Reshaping a minibinder against a DUF5063 protein

Our target is the DUF5063 domain-containing protein from Porphyromonas macacae.

Target sequence: MKRKENSSAGFMGKEIIEFATVGVNFAAMMEQASDFTPSEFVSRLTRILGLLYVKTALLPAYEYDPENYVEDYVDEDTYNLLMGKVSSLLGNYNTFLTATHNDMQYSDAPIAANIAEYLADVYQNVVNLLGIIREENEMALLSAIGRCRHYFAEYWGEHLLAALTALHRIEYSSEAMEHLDNEQNDIIPESLI

Starting binder: MDSEEFFSDLDSFLIDNGLVREIKDTSAVESVKDQEPLLKFKDENGNTWAFYRLPDPNLKGILLVIVTNEKGESREAYFDSSR

Computed backbone of the complex, before any changes:
């Protein structure tokens, strides 16, 4: 990328800016998960995740070199904390059955997956890139985008879509949305009993 | 069509996705003047981008984006996923 000739210019192009905009919104939603009603959380995330998928796919196609060090910003404690927050918020709706393998939809033993776990995977990958963007180190950014896109293709892009599918089914079920907020006499988490 | 501004402009991006929210009763820029941004960086044109959470609990889930050019002129937009 050619740097423009002014003394304070950076190197963030349009695709990176748009990713950062959607990514910061997603990260904030995850971090504030317990501040929303479950139905509001579901409704907001279904819109954010669609945009996040597109903006990640539009990031520059830099190669991933696993021998290049790229710093991580999401540690295991943060990952587990956010997974726990979302799991608690979604309650019984956190688990869904997936049939993404060719043979699994004909099996007597479908694969159970968790929305909170998949969203935590997305969070980890997004925030690890946002951390590098914040540091404004051009060489680190190229490597971080390469890593982010590599793992997007390998696993967390699919995890994003699976979580989005599960959240979509909840959002477009009026019974589920009502039940989610009125799961009710489980008042303990939010009412501080 | 010559709508390339449409694809490259942050306001256009937010408006086209229905994510812009009118905030009538707040000076949102003033409310964040003493806050650390969630994210801040410079783009390749020398503009500074800063992202803020709004302190009003009635505006949770809305992010304020402030873009400032090299001359110190600013624009703001709001990202609201509730739409």
């Amino acid at each position: 990328m050619k740097r423009k000739e002014n003394s304070s210019a950076g190197f963030m192009g349009k695709e990176i800016i748009e990713f950062a905009t959607v990514g910061v919104n997603f990260a904030a939603m995850m971090e504030q998960a317990s501040d929303f009603t479950p139905s509001e959380f579901v409704s907001r995330l279904t819109r954010i995740l669609g945009l996040l998928y597109v903006k990640t796919a539009l990031l520059p196609a830099y190669e991933y070199d696993p021998e290049n060090y790229v710093e991580d910003y999401v540690d295991e404690d943060t990952y587990n904390l956010l997974m726990g927050k979302v799991s608690s918020l979604l309650g019984n709706y956190n688990t869904f059955l997936t049939a993404t393998h060719n043979d699994m939809q004909y099996s007597d033993a479908p694969i159970a997956a968790n929305i909170a776990e998949y969203l935590a995977d997305v969070y980890q990958n997004v925030v690890n890139l946002l951390g590098i963007i914040r540091e404004e180190n051009e060489m680190a950014l190229l490597s971080a985008i390469g890593r982010c896109r590599h793992y997007f293709a390998e696993y967390w892009g699919e995890h994003l879509l699976a979580a989005l599918t599960a959240l979509h089914r909840i959002e477009y079920s009026s019974e589920a949305m009502e039940h989610l907020d009125n799961e009710q006499n489980d008042i303990i988490p939010e009412s501080l009993i | 069509m010559d709508s390339e501004e449409f694809f490259s402009d942050l306001d256009s991006f937010l408006i086209d996705n229905g994510l812009v929210r009118e905030i009538k009763d707040t000076s949102a820029v003033e409310s964040v003047k003493d806050q650390e941004p969630l994210l801040k960086f410079k783009d390749e044109n020398g503009n500074t981008w800063a992202f803020y959470r709004l302190p009003d609990p009635n505006l949770k889930g809305i992010l304020l984006v402030i873009v400032t050019n090299e001359k110190g002129e600013s624009r703001e937009a709001y990202f609201d996923s509730s739409r």

Every structure and binding effect we discuss is predicted by computation, and none has been measured in a laboratory.

We begin with F79V, using the starting binder as our template, the best design so far. The binder's Phe79 sits on the fifth strand, against the target's Thr21, Val22 and Asn25. Carrying F79V, the binder is predicted to outperform the template, and takes its place. Valine still touches the target's Thr21 and Asn25 but gives up Val22. A compact side chain that favors strands probably fits here more easily than a ring.

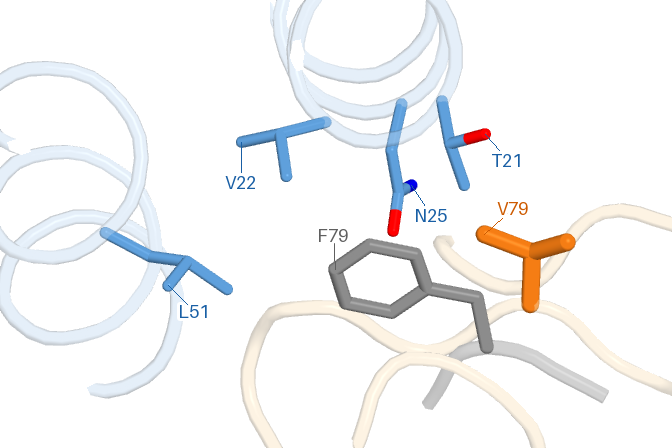
F79V beside the target's Thr21, Val22 and Asn25, with the old side chain in gray, the new one in orange and target residues in blue. Dashes in these pictures mark polar contacts in a single prediction; only those that persist from model to model count as bonds in the text.

Next come two loop mutations, N17E and E44V. The binder's Asn17 hydrogen-bonds to the target's Glu18, while its Glu44 pairs backbone to backbone with the target's Ala9 and Met12. Engineered into the template, the pair roughly preserves predicted binding, and we leave it behind. Glu17 forms a salt bridge with the target's Lys14 but lies near the target's negative Glu18, so attraction and repulsion may cancel. Val44 keeps the backbone bond to Met12, which needs no particular side chain.

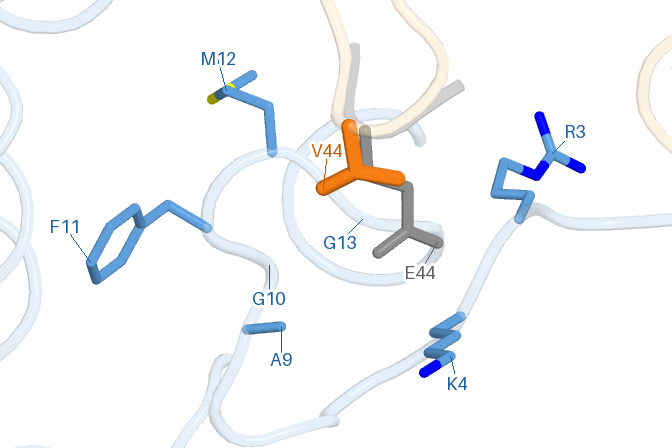
E44V beside the target's Ala9, Gly10, Phe11, Met12 and Gly13.

V65L changes a binder residue on the fourth strand that has no lasting contact with the target. The sequence containing it is expected to bind about as tightly, and Val65 stays. Leucine makes no steady contact either, which probably explains the indifference.

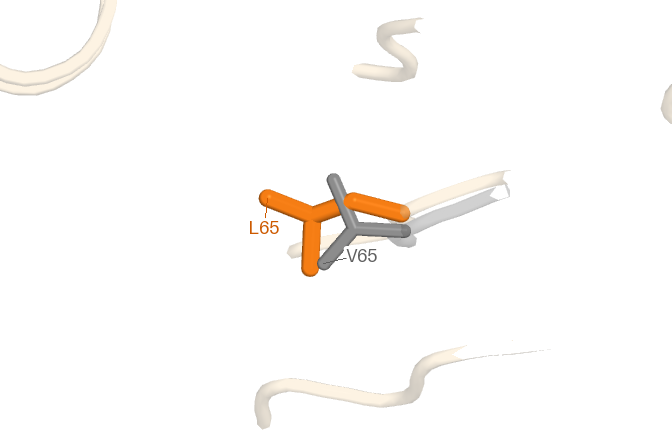
V65L, with no target residue near enough to draw.

Now take L19I, in a binder loop where Leu19 rests against the target's Glu18, Thr21 and Leu51. The prediction for this variant is no real gain, no real loss, so the template stands. Isoleucine touches only Thr21, suggesting that leucine's other contacts contribute little.

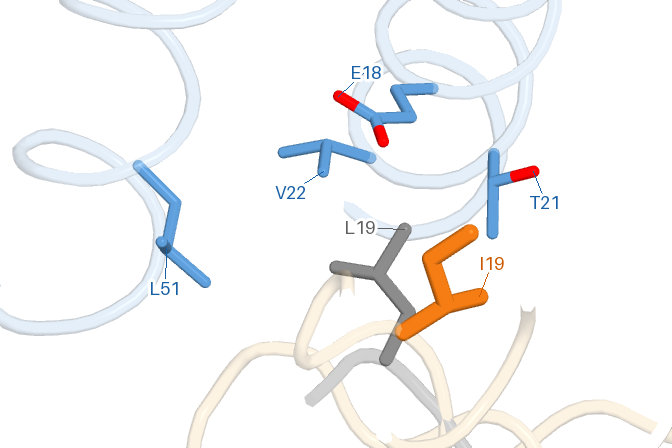
L19I among the target's Glu18, Thr21, Val22 and Leu51.

With N17L we return to the binder's Asn17 and its hydrogen bond to the target's Glu18. This mutant roughly matches the template in modelled binding and is set aside. Leucine cannot make that bond with its side chain, but it lies against the target's Glu18 and Thr21, perhaps an even trade.

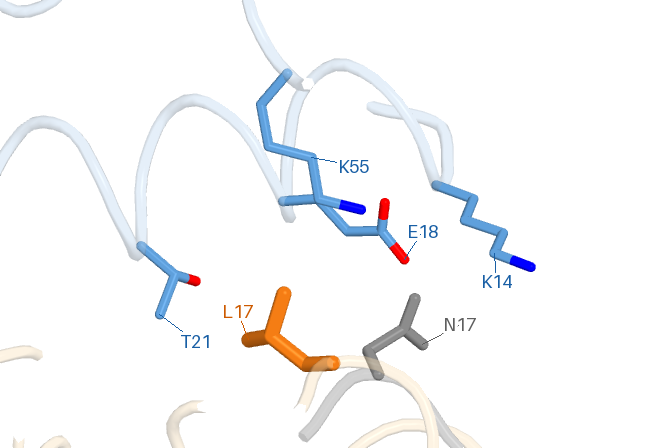
N17L near the target's Lys14, Glu18, Thr21 and Lys55.

Now we combine L19Y and S81G. The binder's Leu19 touches the target's Glu18, Thr21 and Leu51, while its Ser81, in another loop, touches the target's Val22 and hydrogen-bonds to Asn25. Together, the mutations greatly tighten predicted binding, and this becomes our template. Tyr19 lies against the target's Val22, Leu51 and Lys55, and Gly81 keeps a backbone bond to Asn25. Nearby, the binder's Asp16 gains a salt bridge to the target's Lys14, and the binder's Asn17 gains a hydrogen bond to the target's Lys55. The ring may cover this patch better, and glycine may make room near Val22, but we cannot divide the credit.

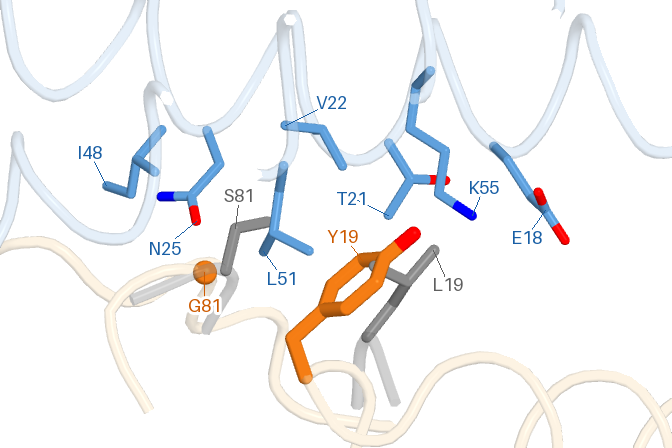
L19Y and S81G with the target's Val22, Asn25, Leu51 and Lys55.

Consider F41L with G61D. The binder's Phe41, on the second strand, nestles among the target's Met12, Ile17, Ala20 and Ile133. The binder's Gly61, in a loop, bonds through its backbone to the target's Asn25. The sequence containing both is predicted to bind far more loosely, so neither is kept. Leu41 no longer reaches Ala20, and Asp61 exchanges the Asn25 bond for contact with the target's Phe36 and a salt bridge to Arg44. Poorer hydrophobic filling, a disturbed loop or both could be responsible.

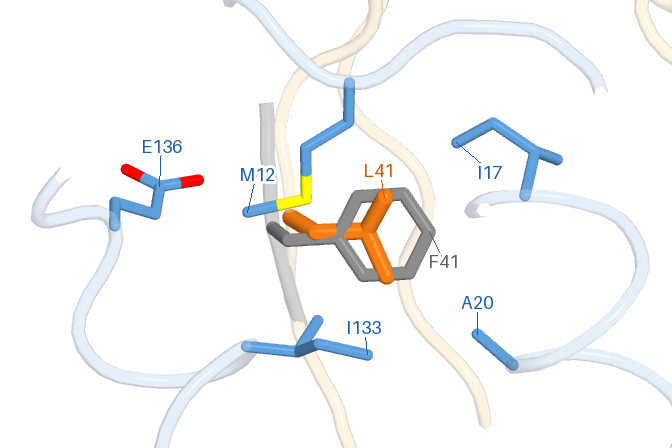
F41L among the target's Met12, Ile17, Ala20 and Ile133.

Here is N17E on its own, in a template where the binder's Asn17 hydrogen-bonds to both Glu18 and Lys55 of the target. This variant is one to drop, as it is computed to bind worse. Glu17 finds no stable partner, and the binder's Asp16 loses its salt bridge. Why was it tolerated earlier, alongside E44V? That template lacked the links to the target's Lys14 and Lys55, so there may have been less to disrupt.

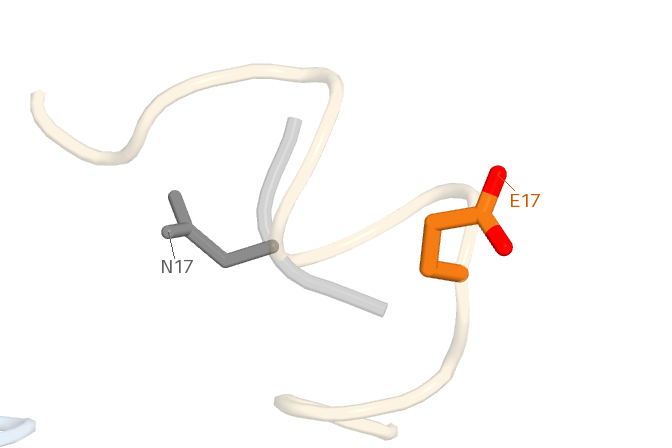
N17E, with the old binder laid onto the new pose and no target residue near enough to draw.

Next door is D16A, on the first helix, where the binder's Asp16 pairs with the target's Lys14. The binder carrying it underperforms the template in predicted binding, so Asp16 stays. Alanine, short and uncharged, loses touch with the target. With no other mutation involved, this is good reason to think the salt bridge contributes.

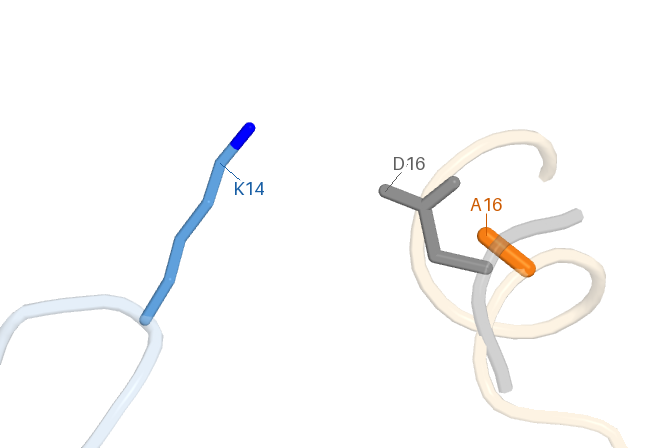
D16A opposite the target's Lys14.

K40R lies on the second strand, where the binder's Lys40 only grazes the target's Arg134. Built into the template, it leaves expected binding about the same and is not carried forward. Arginine makes equally faint contact, and swapping one positive side chain for another at the margin seems to matter little.

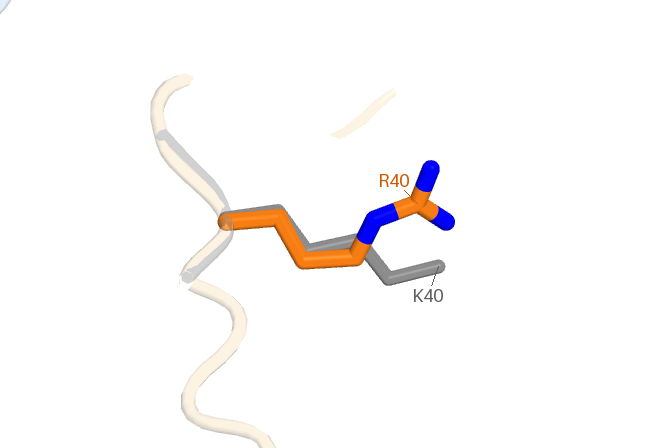
K40R, with no target residue close enough to appear.

Now we pair two loop mutations, K60F and D80S. The binder's Lys60 lies along the target's Asp35 and Phe36, forms a salt bridge with Glu40 and bonds through its backbone to Arg44. The binder's Asp80 just brushes the target's Asn25 and Arg44. This sequence is modelled as binding much more loosely, and we discard it. Phe60 still touches Asp35 and Phe36 but loses the polar links, while Ser80 only skims Asn25. The missing positive charge is a plausible cause, though this mutant cannot separate the two changes.

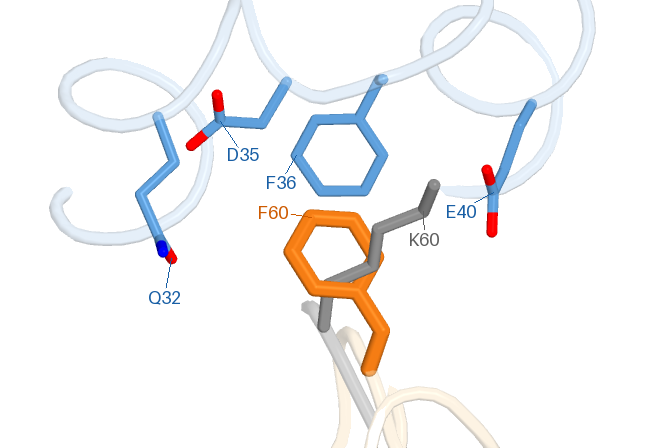
K60F beside the target's Gln32, Asp35, Phe36 and Glu40.

What about K60F alone, replacing that same lysine beside the target's Glu40 while the binder's Asp80 remains? We drop this variant too, since its predicted binding is far worse. The ring touches the target's Asp35 and Phe36, and this time the backbone bond to Arg44 survives. The salt bridge is the contact that disappears, which suggests that this acidic patch needs a positive partner.

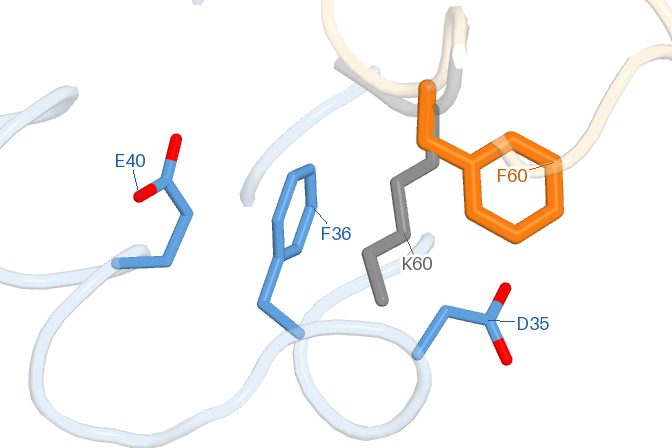
K60F beside the target's Asp35, Phe36 and Glu40.

V79Y brings us back to the fifth strand, where the binder's Val79 meets the target's Thr21 and Asn25. The binder carrying it falls short of the template in computed binding, so valine stays. Tyrosine touches the same residues, but elsewhere the binder's Asp16 and Asn17 lose their polar links. Phenylalanine and tyrosine both trail valine here, so a bulky ring may interfere with how neighboring parts of the binder settle.

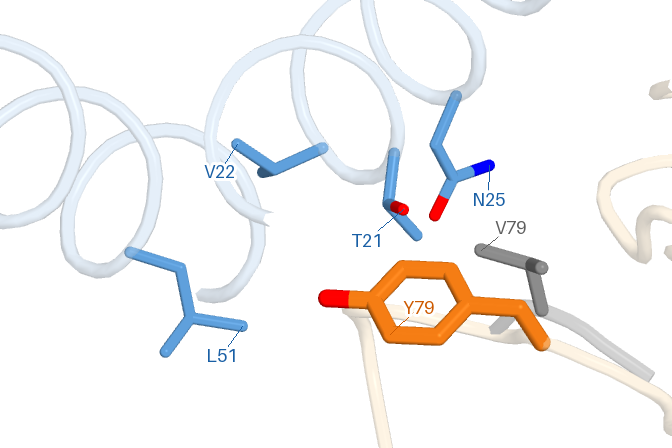
V79Y near the target's Thr21, Val22, Asn25 and Leu51.

G61E changes just the binder's loop glycine, whose backbone bonds to the target's Asn25. Introduced into the template, it sharply loosens predicted binding and is rejected. Glu61 gains a salt bridge to the target's Arg44, yet the Asn25 bond goes, as do the polar links to the target's Lys14 and Lys55. Aspartate made a similar exchange at this position. The loop probably depends on glycine's small size or backbone freedom, and a new salt bridge does not appear to compensate.

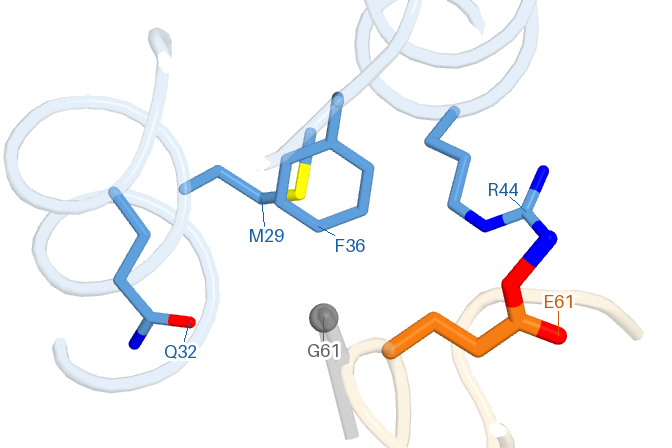
G61E with the target's Met29, Gln32, Phe36 and Arg44.

G61S and V79N alter two binder residues that meet the target's Asn25, with the valine also touching Thr21. The sequence containing them is expected to bind far less tightly, and the template stands. The binder shifts on the target: Ser61 scarcely reaches the target's Arg44, and Asn79 holds no steady contact. This fits a preference for glycine at one site and a compact nonpolar residue at the other, although either mutation could drive the loss.

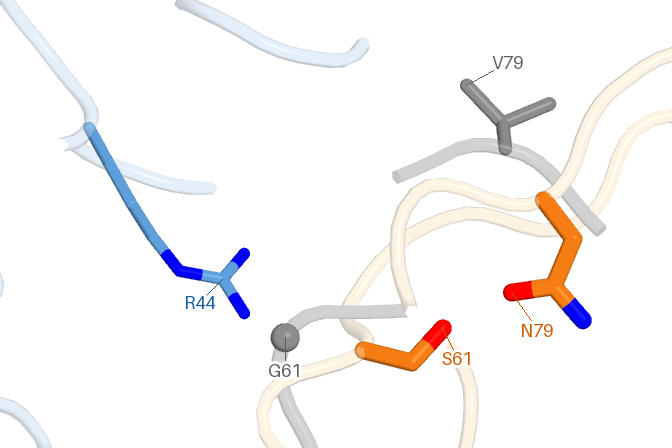
G61S and V79N with the target's Arg44, the old binder laid onto the new pose.

D43E lengthens an acidic side chain on the second strand, where the binder's Asp43 touches the target's Ile17. The predicted verdict is neither gain nor loss to speak of, so Asp43 remains. Glutamate also reaches the target's Met12, but its neighbors lose contact with the target's Ala9 and Gly13, possibly offsetting any benefit.

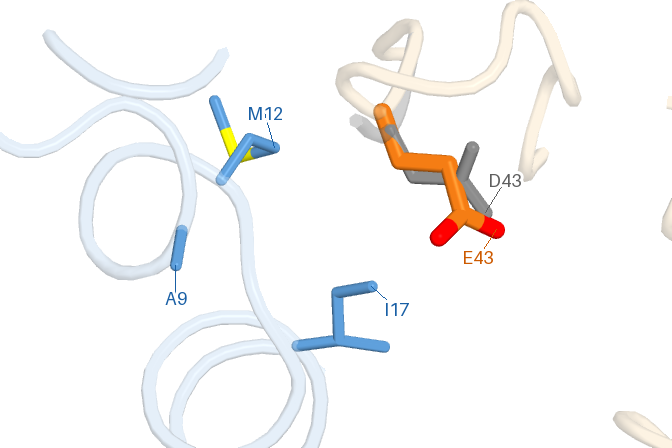
D43E beside the target's Ala9, Met12 and Ile17.

Our best design overall therefore carries L19Y, F79V and S81G. It is predicted to bind far better than the starting binder, and its interface is modelled with confidence.

Final binder: MDSEEFFSDLDSFLIDNGYVREIKDTSAVESVKDQEPLLKFKDENGNTWAFYRLPDPNLKGILLVIVTNEKGESREAYVDGSR

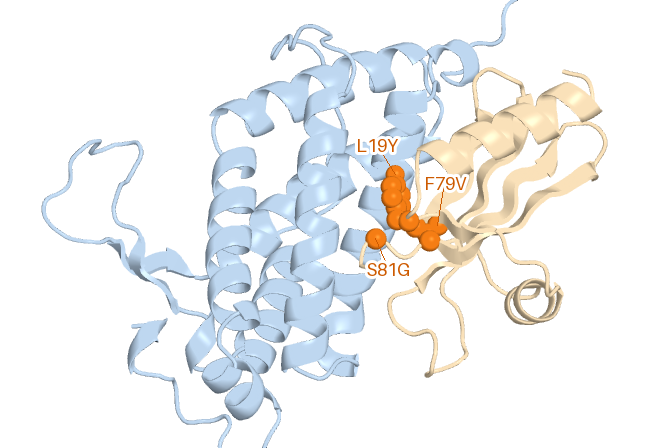
The whole final complex, with the target in pale blue, the binder in pale orange and the changes L19Y, F79V and S81G as orange spheres.

So what does this target want? The predictions most strongly favor keeping a positive side chain at binder position 60, facing the target's Glu40, and glycine at 61, with its backbone bonded to the target's Asn25. They favor an acid at binder position 16, opposite the target's Lys14, and a compact nonpolar residue such as valine at 79. Tyrosine at 19 and glycine at 81 are favored as a pair, and with them in place, asparagine at 17 links the target's Glu18 and Lys55. The binder's Phe41 covers the target's hydrophobic patch around Ile17 and Ala20 and seems worth keeping, though it is never changed alone.

Conservative swaps at binder positions 40, 43 and 65 make little predicted difference. What the predictions advise against is an aromatic ring at 79, removing the charge at 16 or 60, glutamate at 17 once its polar links are established, and a side chain at 61, even one that offers a new salt bridge.